# Nanobody design against an electron transfer flavoprotein domain protein

The target was a Pseudomonadota protein containing an electron transfer flavoprotein alpha/beta-subunit N-terminal domain.

Target sequence, possibly a single domain: MKKQILVIAKCNKVEALRVGVGLTLLNDAVQIDVLGGIEDSPEIREQLEVVDFAEIPYALLDESASAYSRLAADVLRADVVYVI

Starting binder, a 116-residue nanobody (VHH): QVQLQESGGGLVQPGGSLRLSCAASGDVSSILTVGWYRQSPGKQRELVATIRFTGRTEHVYSVKGRFTISRENAKNAWYLQMNSLKPEDTGVYYCHALLLSLRESWGQGTQVTVSS

Backbone model:
Amino acid sequence: MKKQILVIAKCNKVEALRVGVGLTLLNDAVQIDVLGGIEDSPEIREQLEVVDFAEIPYALLDESASAYSRLAADVLRADVVYVI
Amino acid sequence: QVQLQESGGGLVQPGGSLRLSCAASGDVSSILTVGWYRQSPGKQRELVATIRFTGRTEHVYSVKGRFTISRENAKNAWYLQMNSLKPEDTGVYYCHALLLSLRESWGQGTQVTVSS
């Protein structure tokens, strides 16, 4: 049975993106929620290209009420949550 | 910051075509997503299409197959090719940029009028 995995990118966003990509190799559904903006770097751009190629959904969430509601909904839907 | 300038709007007959352009200046390297939005008279601004820096595009159902968002190879201009235009496509079209920092920029808009 396919698991719903949420990866919350908080502290190490490059690693969170890598983990999200790696988890799809196990045939599970992955959502990536990024908390806040991302510092632009070649490494980040490379990981976002991999994420888009793999068709992994991601969202950048600010500190708005609607963003917190989205995060809460994503957590409630997930079978497993990683915070990175 | 990023500044956006739209062009290419105008008056066109039903079934016609227009190509909208969005030119960006400033710190354009941080743009994650460019989008086109439109606002019809008396309605709220609505999304039409997006393109990510990776080239991945999405179009809303009502324009799919008729409109195509694209990016110039030099990476500081974007286009919306609009074919098979209908009167319901009439409105002000806005270019929008979302940066990796979560900052946003909007153009001032360009008028598209589809009328016989």

The site on the target comprised a helix bearing Arg45, Leu48, Glu49 and Asp52, a strand bearing Tyr58 and Leu60, and loop residues including Gly36 to Asp40 and Asp62. Numbering is sequential along each chain and follows no antibody scheme.

All structures and binding effects described here were computed, and none were measured. Each mutant carried substitutions in the binder and was compared with the baseline, the best design up to that point.

## 1. Isoleucine in place of Phe53

Phe53, in the binder's CDR2 loop, rested against target Arg45 and Leu48. Once isoleucine was in the sequence, predicted affinity was far lower, and the starting design remained the baseline. The mutant could not be placed reliably on the target. A short, branched side chain probably could not cover the helix as the ring had.

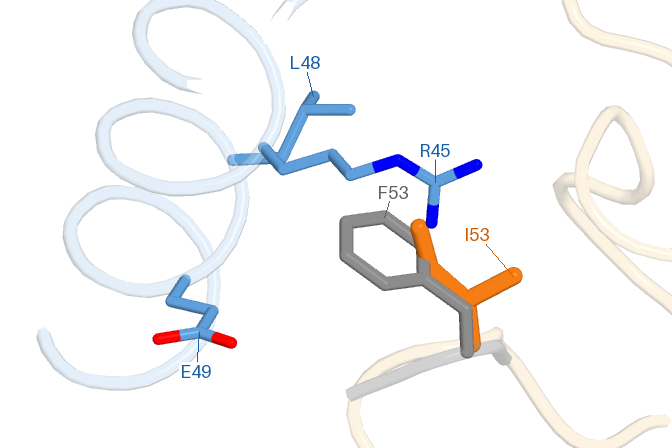
Isoleucine (orange) in place of Phe53 (gray), with target Arg45, Leu48 and Glu49 in blue. In every panel, a dashed line is a polar contact in that particular model; the discussion ignores those that don't recur across predictions.

## 2. Arginine in place of Leu100

Leu100, in CDR3, touched target Ile38 and Asp40 and shared a backbone-to-backbone hydrogen bond with Ile38. When arginine was introduced, binding was predicted to weaken sharply, so leucine stayed. No dependable binding arrangement emerged. Despite the acidic residues nearby, this spot may have needed a nonpolar side chain.

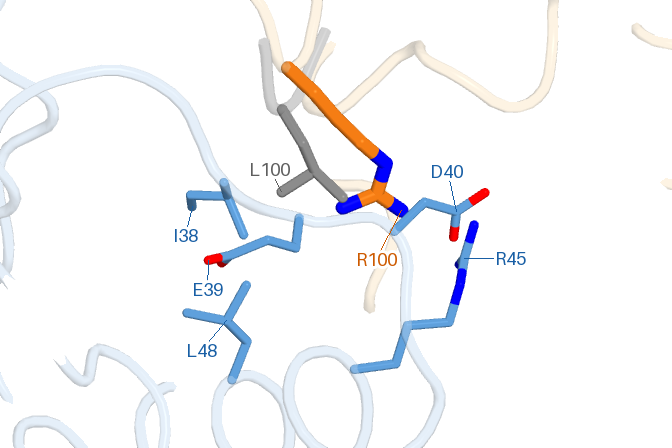
Arginine in place of Leu100, with target Ile38, Asp40 and Arg45.

## 3. Phenylalanine in place of Leu100

The same leucine, lying against target Ile38 and Asp40, became aromatic. This mutant was predicted to bind better and became the baseline. Phe100 kept the backbone hydrogen bond and met target Asp40, Arg45 and Leu48, suggesting that the larger nonpolar ring helped by reaching from the loop to the helix.

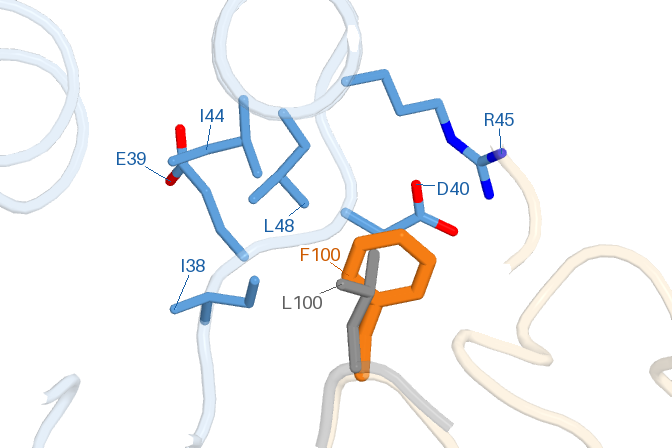
Phenylalanine in place of Leu100, with target Ile38, Asp40, Arg45 and Leu48.

## 4. Isoleucine in place of Arg52, serine in place of Phe53

Arg52 formed a salt bridge with target Asp52 and leaned on target Tyr58, while Phe53 covered target Arg45 and Leu48. Modelled engagement waned steeply, and neither substitution was kept. The mutant's position on the target was uncertain, plausibly because CDR2 had lost both a charge pair and a broad packing surface.

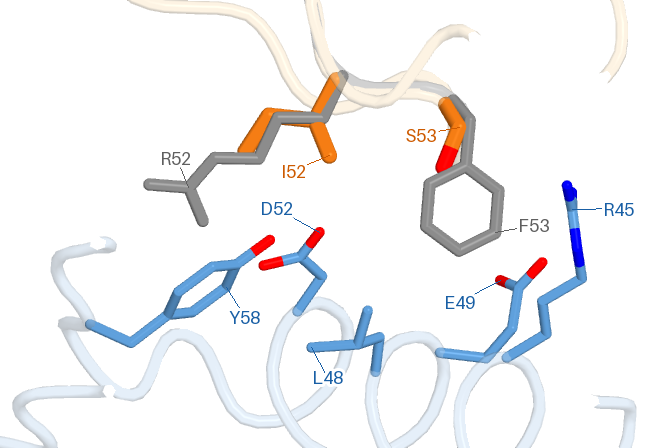
Isoleucine and serine in place of Arg52 and Phe53, overlaid on the baseline pose, with target Arg45, Leu48, Asp52 and Tyr58.

## 5. Lysine in place of Arg56, serine in place of Leu99

Arg56 touched target Glu55, formed a salt bridge with target Asp52 and hydrogen-bonded to the backbone of target Ile56. Leu99 had no lasting target contact. Binding was expected to be stronger than the baseline's, and both substitutions were carried forward. Lys56 merely rested against Asp52, and Ser99 found no steady partner, so the contacts did not explain the gain.

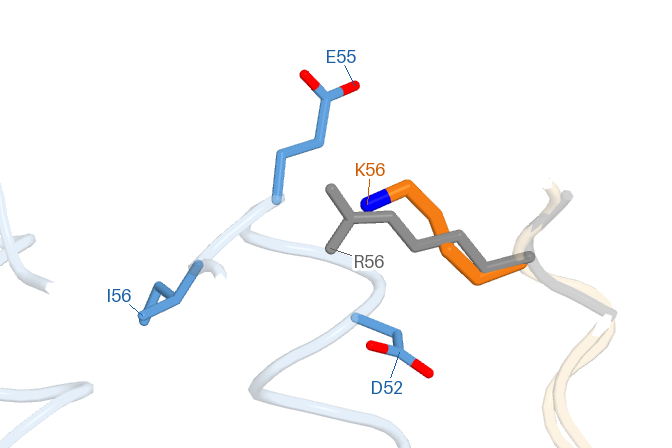
Lysine in place of Arg56, with target Asp52, Glu55 and Ile56.

## 6. Asparagine in place of both Thr54 and Leu102

Thr54 lay against target Glu49 and Asp52, hydrogen-bonding to the latter. Leu102 covered target Gly36, Gly37, Leu60 and Asp62. With both asparagines present, computed affinity was much lower, and the baseline stood. No reliable complex was obtained. A polar amide may have suited the leucine's largely nonpolar patch poorly, though either substitution could have been responsible.

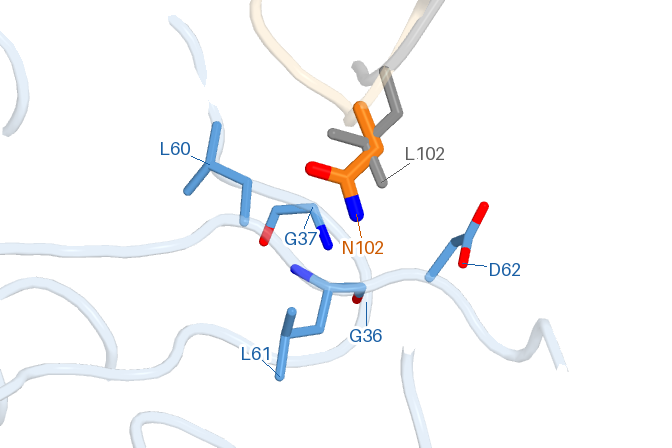
Asparagine in place of Leu102, with target Gly36, Gly37, Leu60 and Asp62.

## 7. Threonine in place of Arg52

Arg52 paired with the charge of target Asp52, and both touched and hydrogen-bonded to target Tyr58. When threonine was introduced, binding was predicted to weaken, so arginine was retained. Thr52 hydrogen-bonded to Asp52 but missed Tyr58. Serving both partners apparently took a longer, positively charged side chain.

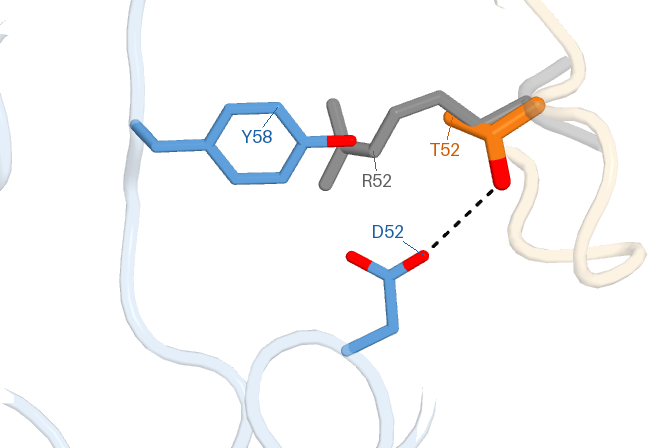
Threonine in place of Arg52, with target Asp52 and Tyr58.

## 8. Phenylalanine in place of Leu32, arginine in place of Leu98

Leu32, in CDR1, touched only target Leu60, and Leu98 had no consistent partner. The mutant was predicted to bind better, and both substitutions entered the baseline.

Phe32 spanned target Leu48, Tyr58 and Leu60, a hydrophobic surface joining helix and strand. Arg98 hydrogen-bonded to the backbone of target Leu60 and formed a salt bridge with target Asp62. Binder Thr54 also gained contact with target Leu48. Wider nonpolar coverage and the new charge pair were both plausible contributors, but their effects were not separated.

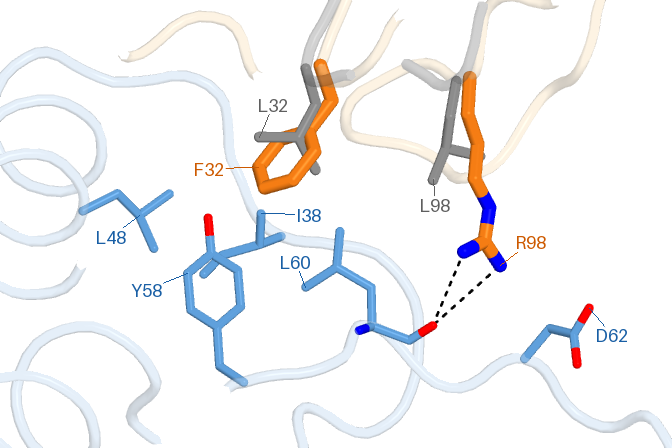
Phenylalanine and arginine in place of Leu32 and Leu98, with target Leu48, Tyr58, Leu60 and Asp62.

## 9. Alanine in place of Arg52, leucine in place of Arg98

Arg52 held target Asp52 and Tyr58, and Arg98 held target Leu60 and Asp62. Predicted engagement waned, so both arginines stayed. Ala52 only grazed its former partners and Leu98 made no stable contact, although binder Phe32 picked up target Ile38. Losing the salt bridges and hydrogen bonds to the target backbone likely outweighed that addition.

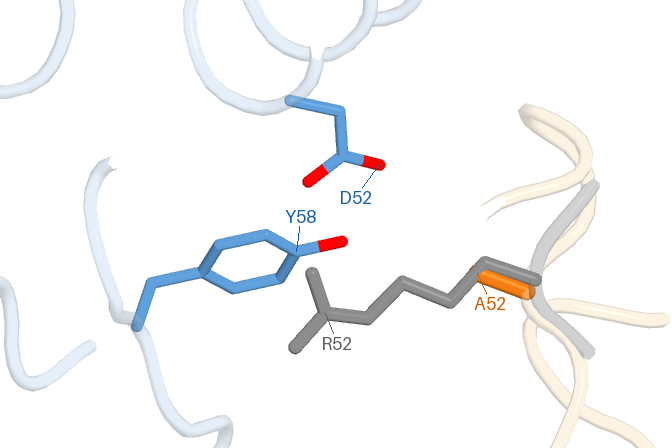
Alanine in place of Arg52, with target Asp52 and Tyr58.

## 10. Phenylalanine in place of Arg98, asparagine in place of Leu102

Both old residues contacted target Leu60 and Asp62, with Leu102 also covering target Gly36 and Gly37. Binding was expected to be far weaker than the baseline's, and the pair was dropped. Phe98 just brushed Leu60, and Asn102 had no steady contact. Binder Arg52 and Phe100 also lost their hydrogen bonds to the target backbone, suggesting that the loosening spread across the interface.

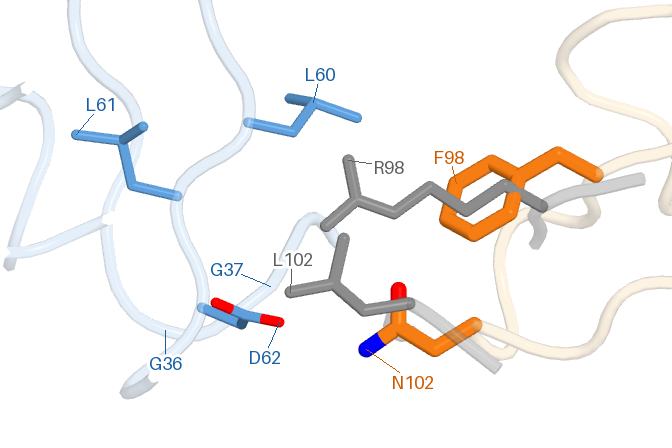
Phenylalanine and asparagine in place of Arg98 and Leu102, with target Gly36, Gly37, Leu60 and Asp62.

## 11. Leucine in place of Phe32, asparagine in place of Phe100

Phe32 covered target Leu48, Tyr58 and Leu60, while Phe100 now lay against target Ile38, Asp40 and Arg45. Once both substitutions were in, predicted affinity was far lower, and the baseline was unchanged. The binder sat differently, with Leu32 skimming target Glu49 and Asn100 making no lasting contact. The two rings may together have helped fix its orientation.

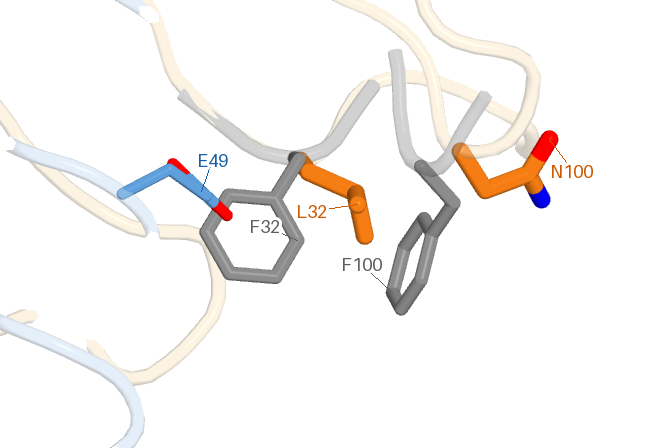
Leucine and asparagine in place of Phe32 and Phe100, with target Glu49 and the baseline binder overlaid on the new pose.

## 12. Tyrosine in place of both Arg52 and Phe100

Arg52 linked target Asp52 and Tyr58, and Phe100 met target Ile38, Asp40 and Arg45. When the tyrosines were introduced, modelled binding weakened greatly, and neither was kept. Tyr52 retained only packing against Tyr58. Tyr100 held the loop but lost Arg45, and binder Thr54 left target Leu48. The missing salt bridge probably mattered, while the cost of the hydroxyl at position 100 remained unclear.

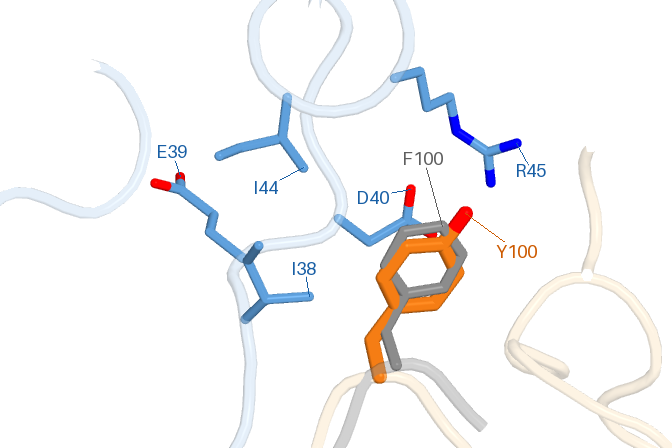
Tyrosine in place of Phe100, with target Ile38, Asp40 and Arg45.

## 13. Isoleucine in place of Phe53

This substitution recurred on the current baseline, where Phe53 still covered target Arg45 and Leu48. The mutant was predicted to bind far worse and was set aside. Ile53 reached only Arg45, and binder Ser29 lost its backbone hydrogen bond to that residue. The gains elsewhere apparently could not replace the ring's breadth.

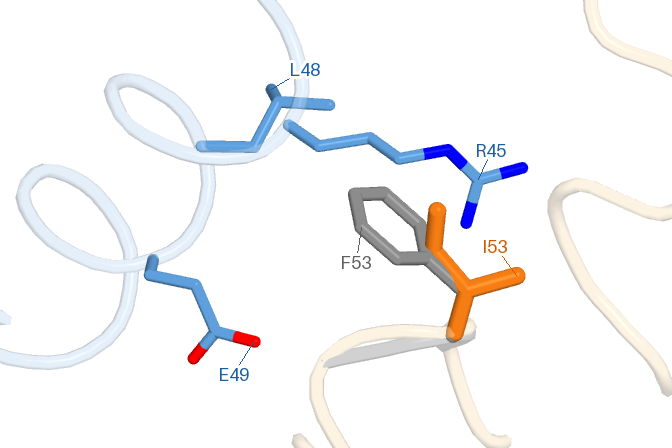
Isoleucine in place of Phe53, with target Arg45, Leu48 and Glu49.

## 14. Histidine in place of Phe53, methionine in place of Phe100

Both rings touched target Arg45, with Phe53 also on target Leu48 and Phe100 on target Ile38 and Asp40. Computed engagement fell steeply, so both phenylalanines remained. His53 lost Arg45, and binder Thr54 lost Leu48. Met100 preserved the old contacts and added target Ile44. This pointed to the smaller, more polar histidine, without clearing methionine.

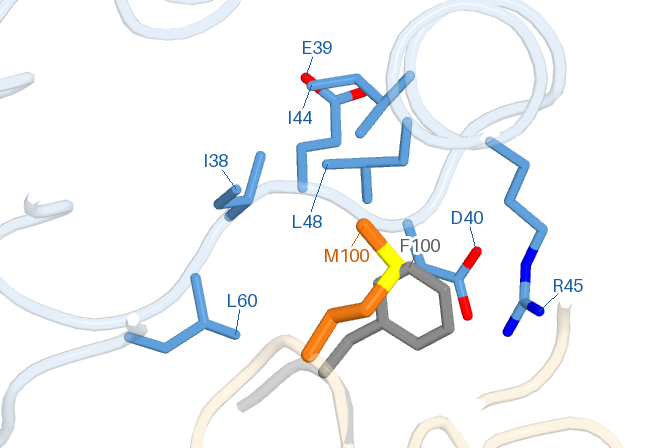
Methionine in place of Phe100, with target Ile38, Asp40, Ile44 and Arg45.

## 15. Valine in place of both Ser29 and Phe32

The Ser29 backbone hydrogen-bonded to target Arg45, and Phe32 spanned target Leu48, Tyr58 and Leu60. Expected binding was much weaker than the baseline's, and the valines were discarded. Val29 kept the hydrogen bond, but Val32 touched only Leu60, and binder Thr54 parted from Leu48. An underfilled hydrophobic patch seemed the likelier cause, though Val29 may have contributed.

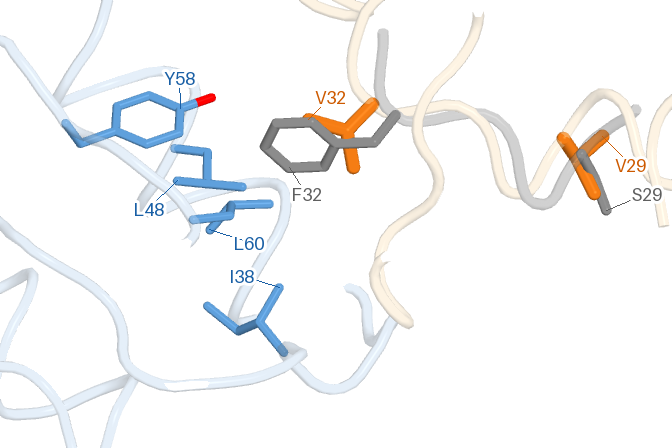
Valine in place of Ser29 and Phe32, with target Ile38, Leu48, Tyr58 and Leu60.

## 16. Glycine in place of Ser101, tyrosine in place of Leu102

Ser101 scarcely met target Gly37, while Leu102 sat on target Gly36, Gly37, Leu60 and Asp62. With these substitutions, predicted affinity was far lower, and the baseline held. Tyr102 hydrogen-bonded to the backbone of target Leu61 but left Gly36 and Leu60. Binder Arg98 lost its salt bridge and hydrogen bond, and binder Arg52 its hydrogen bond to target Tyr58. Tyrosine's bulk or glycine's flexibility may have shifted CDR3.

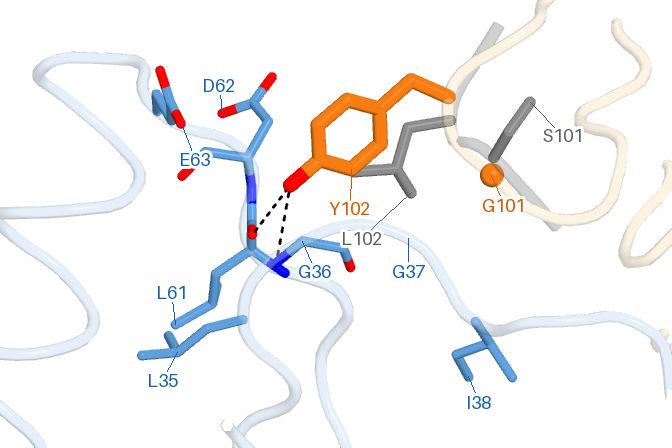
Glycine and tyrosine in place of Ser101 and Leu102, with target Gly36, Gly37, Leu61 and Asp62.

## What the predictions favored

Mutant 8 was the best design, with a confidently modelled interface and far better predicted binding than the start. It had acquired Phe32, Lys56, Arg98, Ser99 and Phe100.

Final sequence: QVQLQESGGGLVQPGGSLRLSCAASGDVSSIFTVGWYRQSPGKQRELVATIRFTGKTEHVYSVKGRFTISRENAKNAWYLQMNSLKPEDTGVYYCHARSFSLRESWGQGTQVTVSS

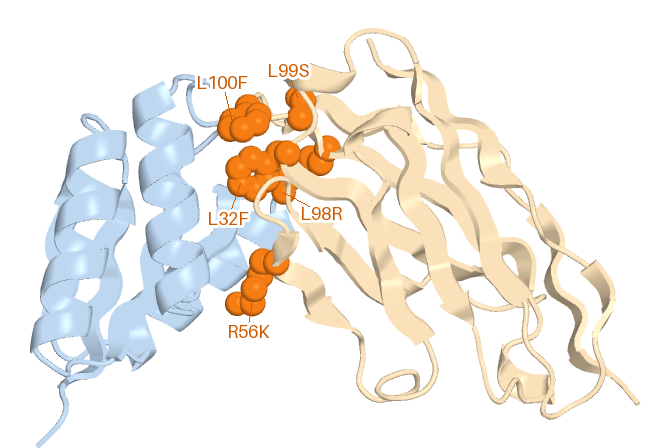
The final complex, with the target pale blue, the binder pale orange and side chains that differ from the start as orange spheres.

The predictions favored phenylalanine at binder positions 32, 53 and 100, covering the target's helix, strand and Ile38 loop, and leucine at 102 over target Gly36, Gly37 and Leu60. They also favored arginines at 52 and 98, each pairing with a target aspartate while hydrogen-bonding to the strand's backbone. Binder Thr54 and the backbones of Ser29 and Phe100 supplied further hydrogen bonds. Single substitutions supported the preferences at 52, 53 and 100, whereas the others rested on paired changes.

The predictions argued against shortening or neutralizing Arg52, trading the Phe53 ring for isoleucine, and putting arginine at 100. With less certainty, they also disfavored a small side chain at 32 and polar or bulkier replacements at 100 and 102.